# A helical minibinder against a PemK/MazF family toxin

The target, a type II toxin-antitoxin system PemK/MazF family toxin from Hornefia butyriciproducens: MKTLFCAAIAGLYIVNSYRIRETMCIRTAEKEVKRMNVRRVRRGDIYYVDLPEELAGSEQSGRRPAVITQSNWLNVSSPNVIIACLTSQIKNPNMECHFVLPLLKGLPLQTMVLGEQRYTISKERLLEFRCHLGRKLMRKVTRAIRAAEREDYDGMPLV

The 94-residue starting binder: QDPFSLFLDYILFAEDLLQEFLAAYREANDAKNKNYDEDLDDDVEDAFEDFLEAVAAAFFFIGSLPEEERERAAEIFIDYLEYVAEVLIELANQ

Modelled complex:
């Protein structure tokens, strides 16, 4: 079954693949010539970011590690990204809106995602790329973010 | 930015993710005879799912184009899918 599927696709395919390869080659050269100023980022990327005091307040402003939480279709189209801050000051790690990351290549210290500290920033404020979180870790990041945005219920603690 | 140019950027983003999938696949395949790690298989699956989501984003963006450009964009999208099929067939033949 797989072999017949591959053979059928190959037979339909030979004539048309030349066109798309030429189109993609031209498009890639255009981007290199223009020297794109907008970084191509992905959901799950961790960057150091430059947070202005007007947005984050004086305690949270400055050069901070953050994870891109914006969906990839918006990452292509928007000059902005949505982030969640990271901190190496691990306080209240058991709150539902916090998620302690394992040690990862590119993060020298153990850090915690702050699901309650989300910002929309210009891509120009993205500094150094550090690493990329896979889907398994990003599901936990998403859970922390959703916990920070959940409706209140009687008797449910919010801290 | 021109909507058709943005559609082509969605295609290029999908291509970037296809290349990351291929890199992850080769890394996992090279590790089979040495220090194989199930996390490498998870990385391959994640990269492919990210690629598929990028392809879907390009497809759905076609509806945002001016009507006169939609047939041209659909033709390019189909050509891209046929290119992807060739890439995957070549990978399967390794």

Binder helix 1 lies across the target's W73 and V76 and reaches its loop arginines R40 and R42. Helix 2 presents a row of acids to target R135 and K136, while helix 3 meets the target's N-terminal region. Every structure and binding effect here is a computed prediction, not a measurement.

## Helices 1 and 2 against the basic surface

Round 1 makes F13Y in helix 1, where the phenylalanine nestles among target R40, R42, N72 and V76. Against the starting design, the variant ranks lower for predicted binding. It has no reliable pose, but the site may lack room or a partner for a hydroxyl.

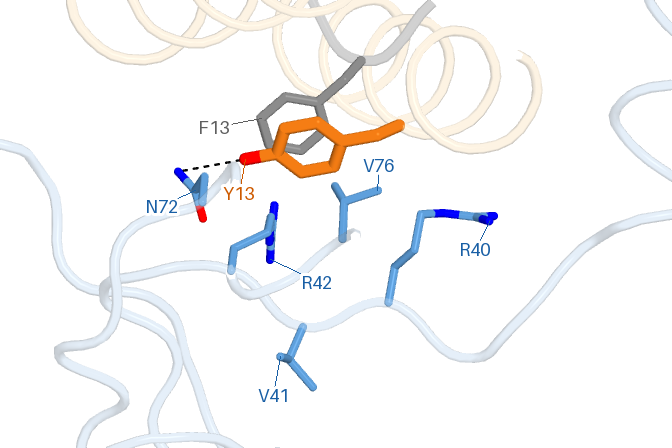
F13Y among target R40, R42, N72 and V76, with the old side chain gray, the new one orange and target residues blue. Throughout, dashed lines are the polar contacts of just the one model drawn; the discussion ignores those that don't recur across predictions.

Round 2, D50L, replaces a helix 2 aspartate salt-bridged to target R135. The substitution seems strongly unfavorable to modelled binding. The placement becomes uncertain, plausibly because leucine cannot pair with the arginine's charge.

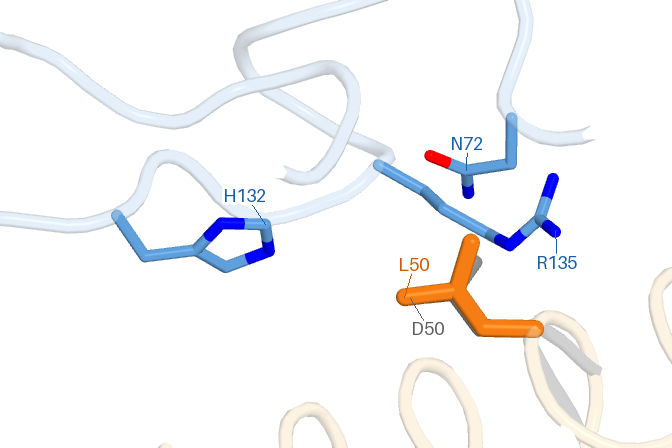
D50L laid onto the earlier pose, near target H132 and R135.

Round 3 combines S5R, F13Y and D42H. Besides the F13 site, this involves S5's backbone hydrogen bond to target R27 and D42's salt bridge to target K136. The prediction is a much worse binder. No dependable pose emerges, and although F13Y hurt alone, the blame cannot be divided.

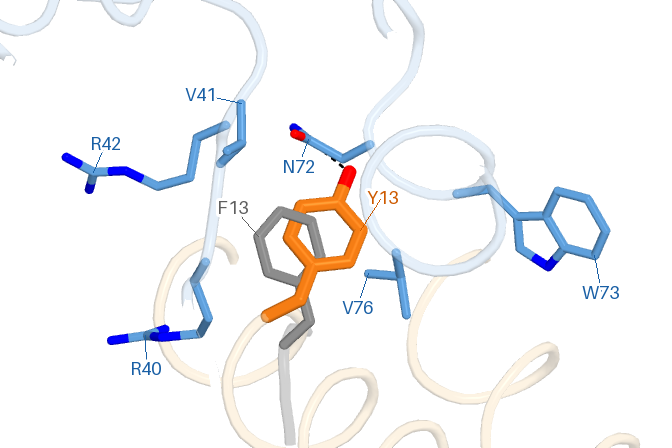
F13Y beside target R40, R42, W73 and V76.

Round 4, E53F, changes another helix 2 acid paired with target R135. Compared with the start, it ranks lower for predicted binding. The geometry is unresolved, but a ring apparently serves this arginine less well than a carboxylate.

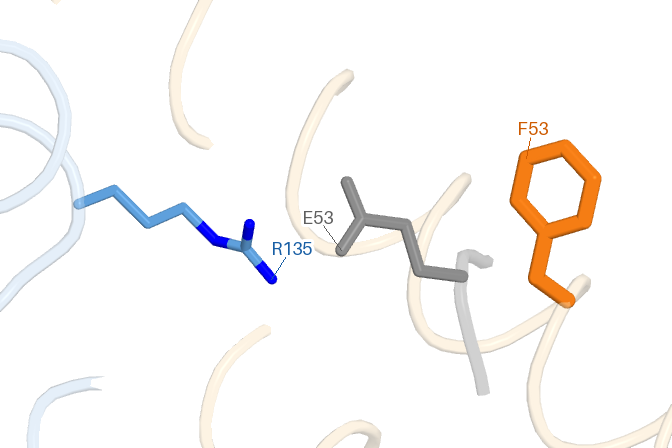
E53F beside target R135.

Round 5 makes D9K in helix 1, where the aspartate only grazes target R27, K31 and V76. This appears highly unfavorable to computed binding. The binder is no longer placed with confidence, perhaps because the basic neighborhood repels lysine.

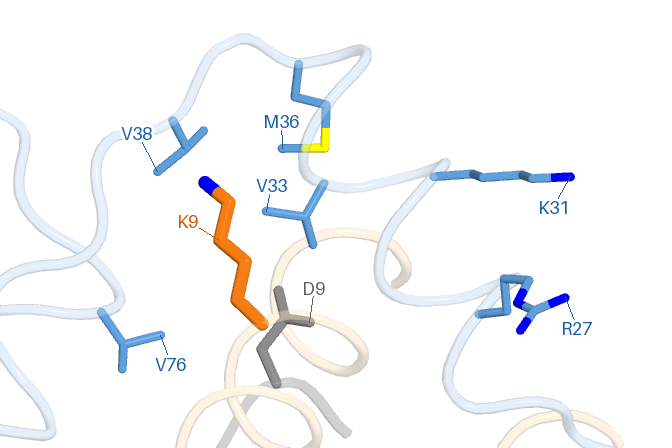
D9K near target R27, K31 and V76.

Round 6, Y10D, removes a helix 1 tyrosine that rests on target W73 and V76 and hydrogen-bonds to the W73 backbone. The expected result is a far poorer binder. There is no trustworthy pose, though a small charged group probably suits this hydrophobic patch badly.

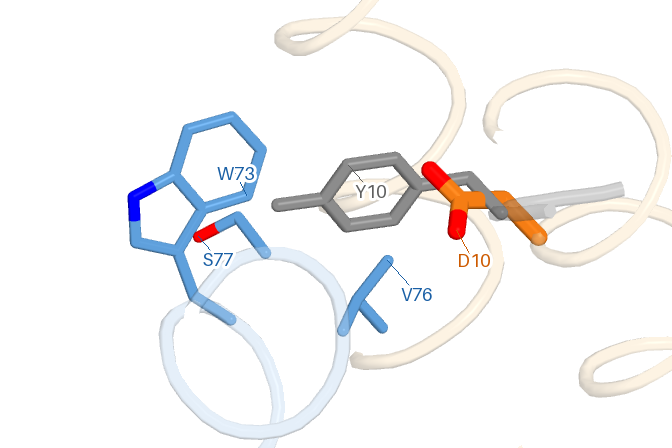
Y10D beside target W73, V76 and S77.

## Helix 3 and the wider interface

Round 7 combines D46N, D50N and Y80V. Both aspartates engage target R135, D46 by hydrogen-bonding to its backbone, while Y80 on helix 3 leans on target M24. Set against the start, the variant ranks far lower for predicted binding. Its pose is uncertain; lost charge is a plausible cause, but so is lost packing.

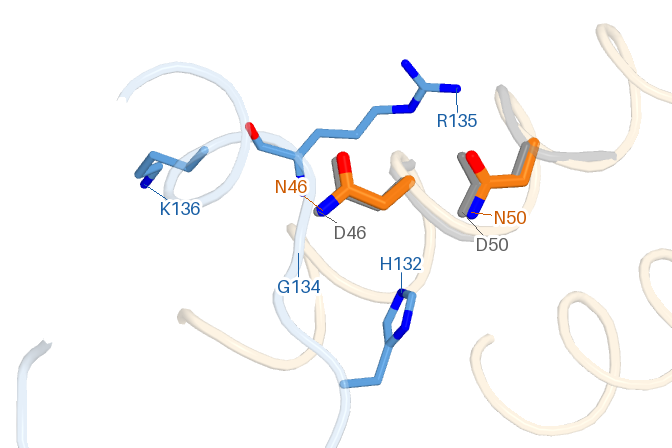
D46N and D50N laid onto the earlier pose, near target R135 and K136.

Round 8 makes L8K, D50A and Y83G. L8 touches target R27, D50 pairs with target R135, and Y83 covers target Y13 and M24. The set seems very unfavorable to modelled binding. No clear docking remains, and any of the three could contribute, glycine perhaps by loosening helix 3.

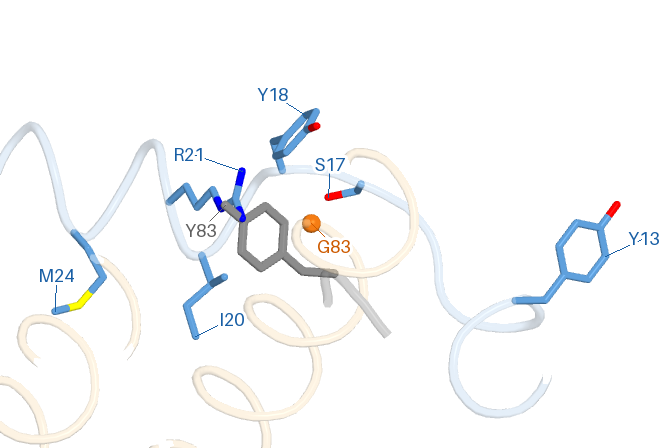
Y83G near target Y13, I20 and M24.

Round 9 removes three acids with D42S, E53A and E82K. They contact target K136, R135 and N16, respectively. This is predicted to be a much weaker binder. The complex is poorly defined, possibly because the binder complements the target's positive charge less well.

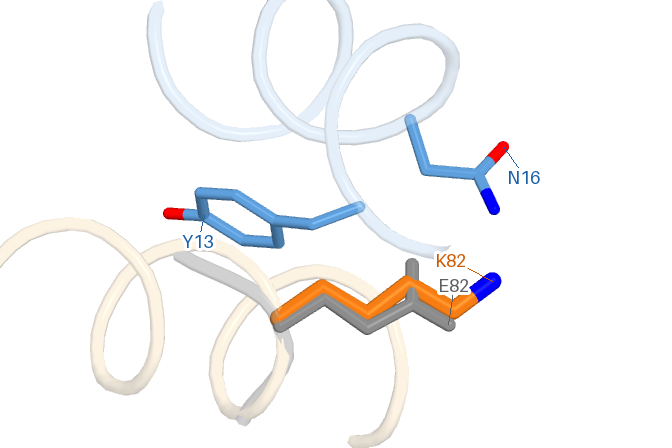
E82K laid onto the earlier pose, near target Y13 and N16.

## The aromatic face of helix 1

Round 10 brings Y10V, F13W and E82H, altering both rings around target V76 and the hydrogen bond to target N16. Relative to the start, it ranks far lower for computed binding. Without a reliable pose, a size mismatch at either aromatic position is only a guess.

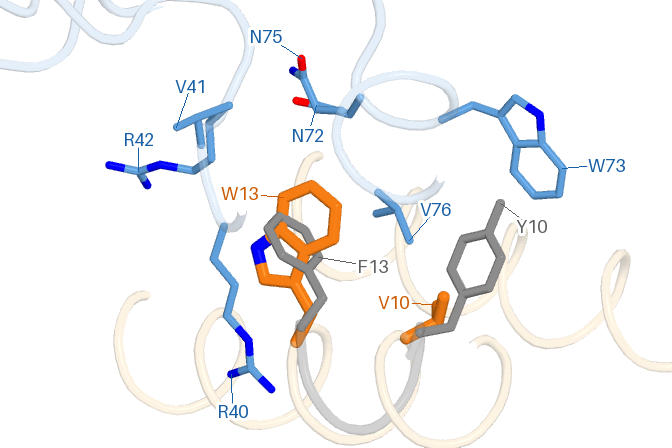
F13W and Y10V near target R42, N72, W73 and V76.

Round 11, Y10F, removes only the hydroxyl from the tyrosine that hydrogen-bonds to target W73. It appears strongly favorable to predicted binding, and the variant becomes the best design so far. F10 keeps the packing on target W73 and V76 as the binder shifts. Binder D9 gains a salt bridge to target R35 and binder F61 reaches W73, while binder L12 leaves target K31. Giving up the hydrogen bond may let the ring, and the binder with it, settle more comfortably.

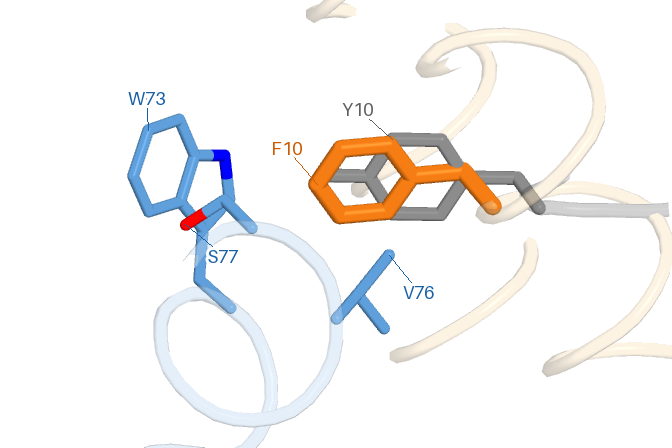
Y10F beside target W73, V76 and S77.

Round 12 adds D9E, L12Y and L17E to the Y10F design, where the old residues contact target R35, R40 and R42, respectively. The prediction is a worse binder. In a shifted pose, binder Y12 meets target M24, R27 and K31, and binder E17 bridges to target R40 and R42. Binder E9, however, loses R35. That loss may outweigh several new salt bridges, though it is not tested alone.

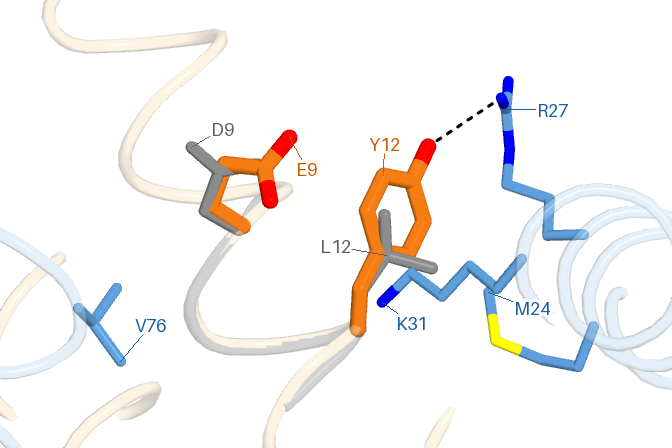
L12Y and D9E near target M24, R27, K31 and V76, with the old binder laid onto the new pose.

Round 13, L6H, replaces a leucine lying against target V76 and S77. Benchmarked against the best design so far, it ranks lower for predicted binding. The binder moves and histidine retains only S77, suggesting that V76 prefers a nonpolar partner.

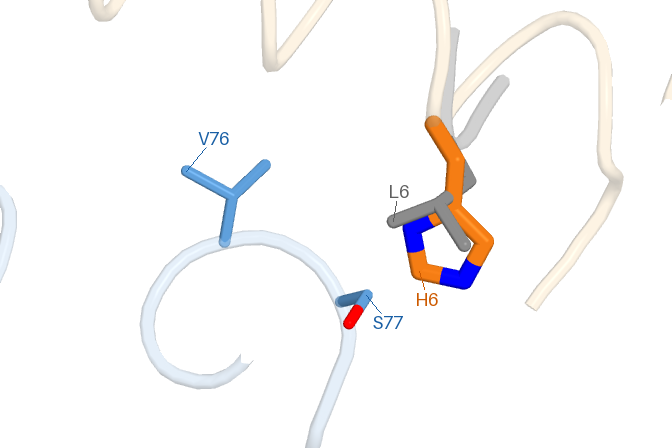
L6H beside target V76 and S77.

## The acids around target R135

Round 14, D50N, neutralizes a partner of target R135 while keeping its shape. In the Y10F design, this seems unfavorable to modelled binding. The pose shifts and the salt bridge becomes a hydrogen bond, so the charge itself probably matters.

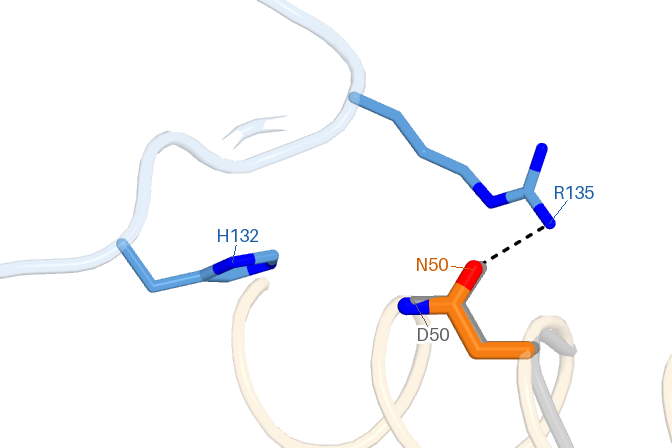
D50N near target H132 and R135, with the old binder laid onto the new pose.

Round 15, E53R, reverses another charge paired with target R135. The expected result is a much worse binder. Binder R53 finds no lasting contact, and binder L17 slips off target R42. Repulsion likely drives the shift, and new bridges from binder D39 and D46 to target K136 and R135 do not compensate.

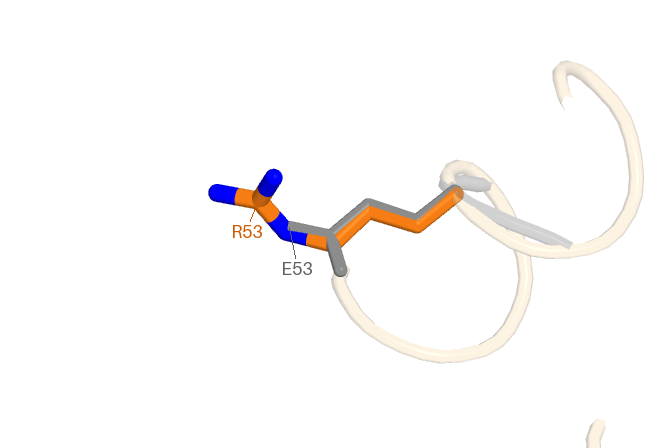
E53R, with the old binder laid onto the new pose and no target residue close enough to draw.

## Around the rim of the interface

Round 16 combines D9P, E20Q and R72L. D9 pairs with target R35, E20 brushes target R42, and R72 on helix 3 has no consistent partner. Against the Y10F design, the variant ranks far lower for predicted binding. It cannot be placed reliably. Proline removes a charge and may distort helix 1, but the other substitutions could also contribute.

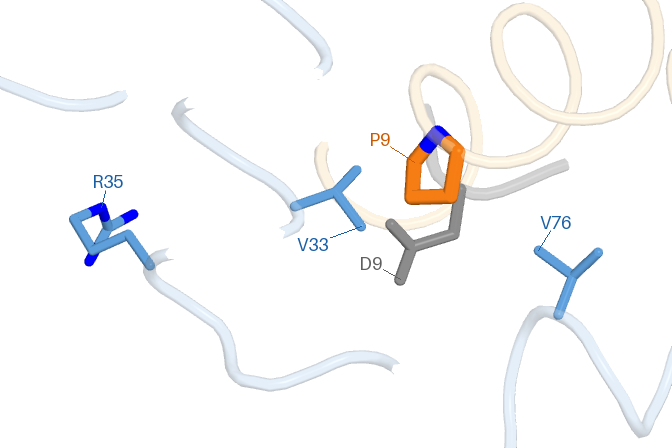
D9P near target V33, R35 and V76.

Round 17 makes L17Q, F60R and S64Y. L17 rests on target R42, while the two helix 2 residues make no stable contact. Together they appear favorable to computed binding, and all three are carried forward. The binder shifts, its Y64 lies against target W73, and its Q17 and R60 only skim target R42 and W73, respectively. Extra aromatic packing may explain the gain, but no variant isolates it.

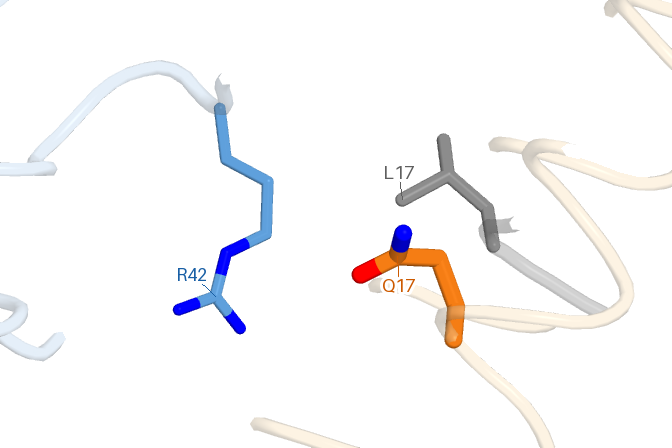
L17Q beside target R42.

Round 18 adds R60K, V87T and E90K. R60 grazes target W73; on helix 3, V87 brushes target L4 and A7, and E90 sits against target T3. The predicted effect is about neutral, so the substitutions are not kept. In the shifted pose, binder K60 still grazes W73, while T87 and K90 have no steady partners, suggesting that those helix 3 contacts contribute little.

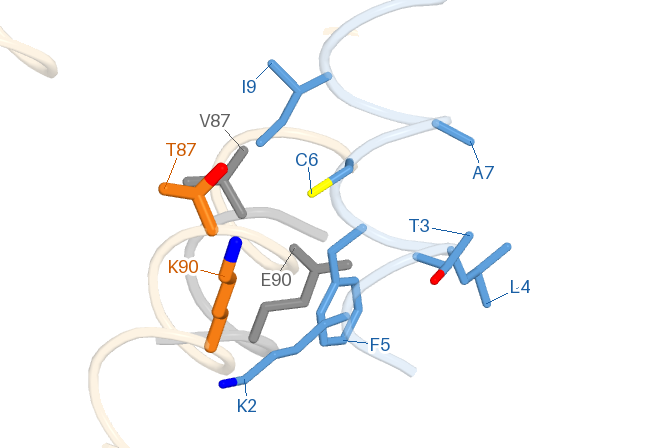
E90K and V87T near target T3, L4 and A7.

## The whole interface

The best design overall carries Y10F, L17Q, F60R and S64Y: QDPFSLFLDFILFAEDQLQEFLAAYREANDAKNKNYDEDLDDDVEDAFEDFLEAVAAAFRFIGYLPEEERERAAEIFIDYLEYVAEVLIELANQ

It ranks far above the start for predicted binding, with a confidently modelled interface.

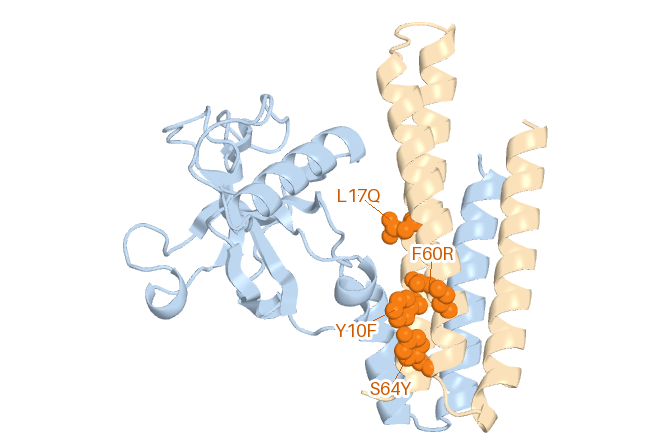
The final complex, with the target pale blue, the binder pale orange and the substituted side chains as orange spheres.

The predictions favor a nonpolar center on target W73 and V76, with phenylalanine at binder positions 10 and 13 and leucine nearby at 6. Binder F61 and Y64 extend the cover over W73, though Y64 is supported only together with Q17 and R60.

Around that center, they favor acids facing the target's basic residues. The clearest cases are binder D50 and E53 at target R135, and binder D9, which ends up paired with target R19 and R35. Binder D16, E20, D42 and E49 also form salt bridges but are not tested singly.

The changes to avoid, on these predictions, are neutralizing or reversing the key acids and putting polar groups at positions 6, 10 or 13, where for the two rings even a hydroxyl is costly.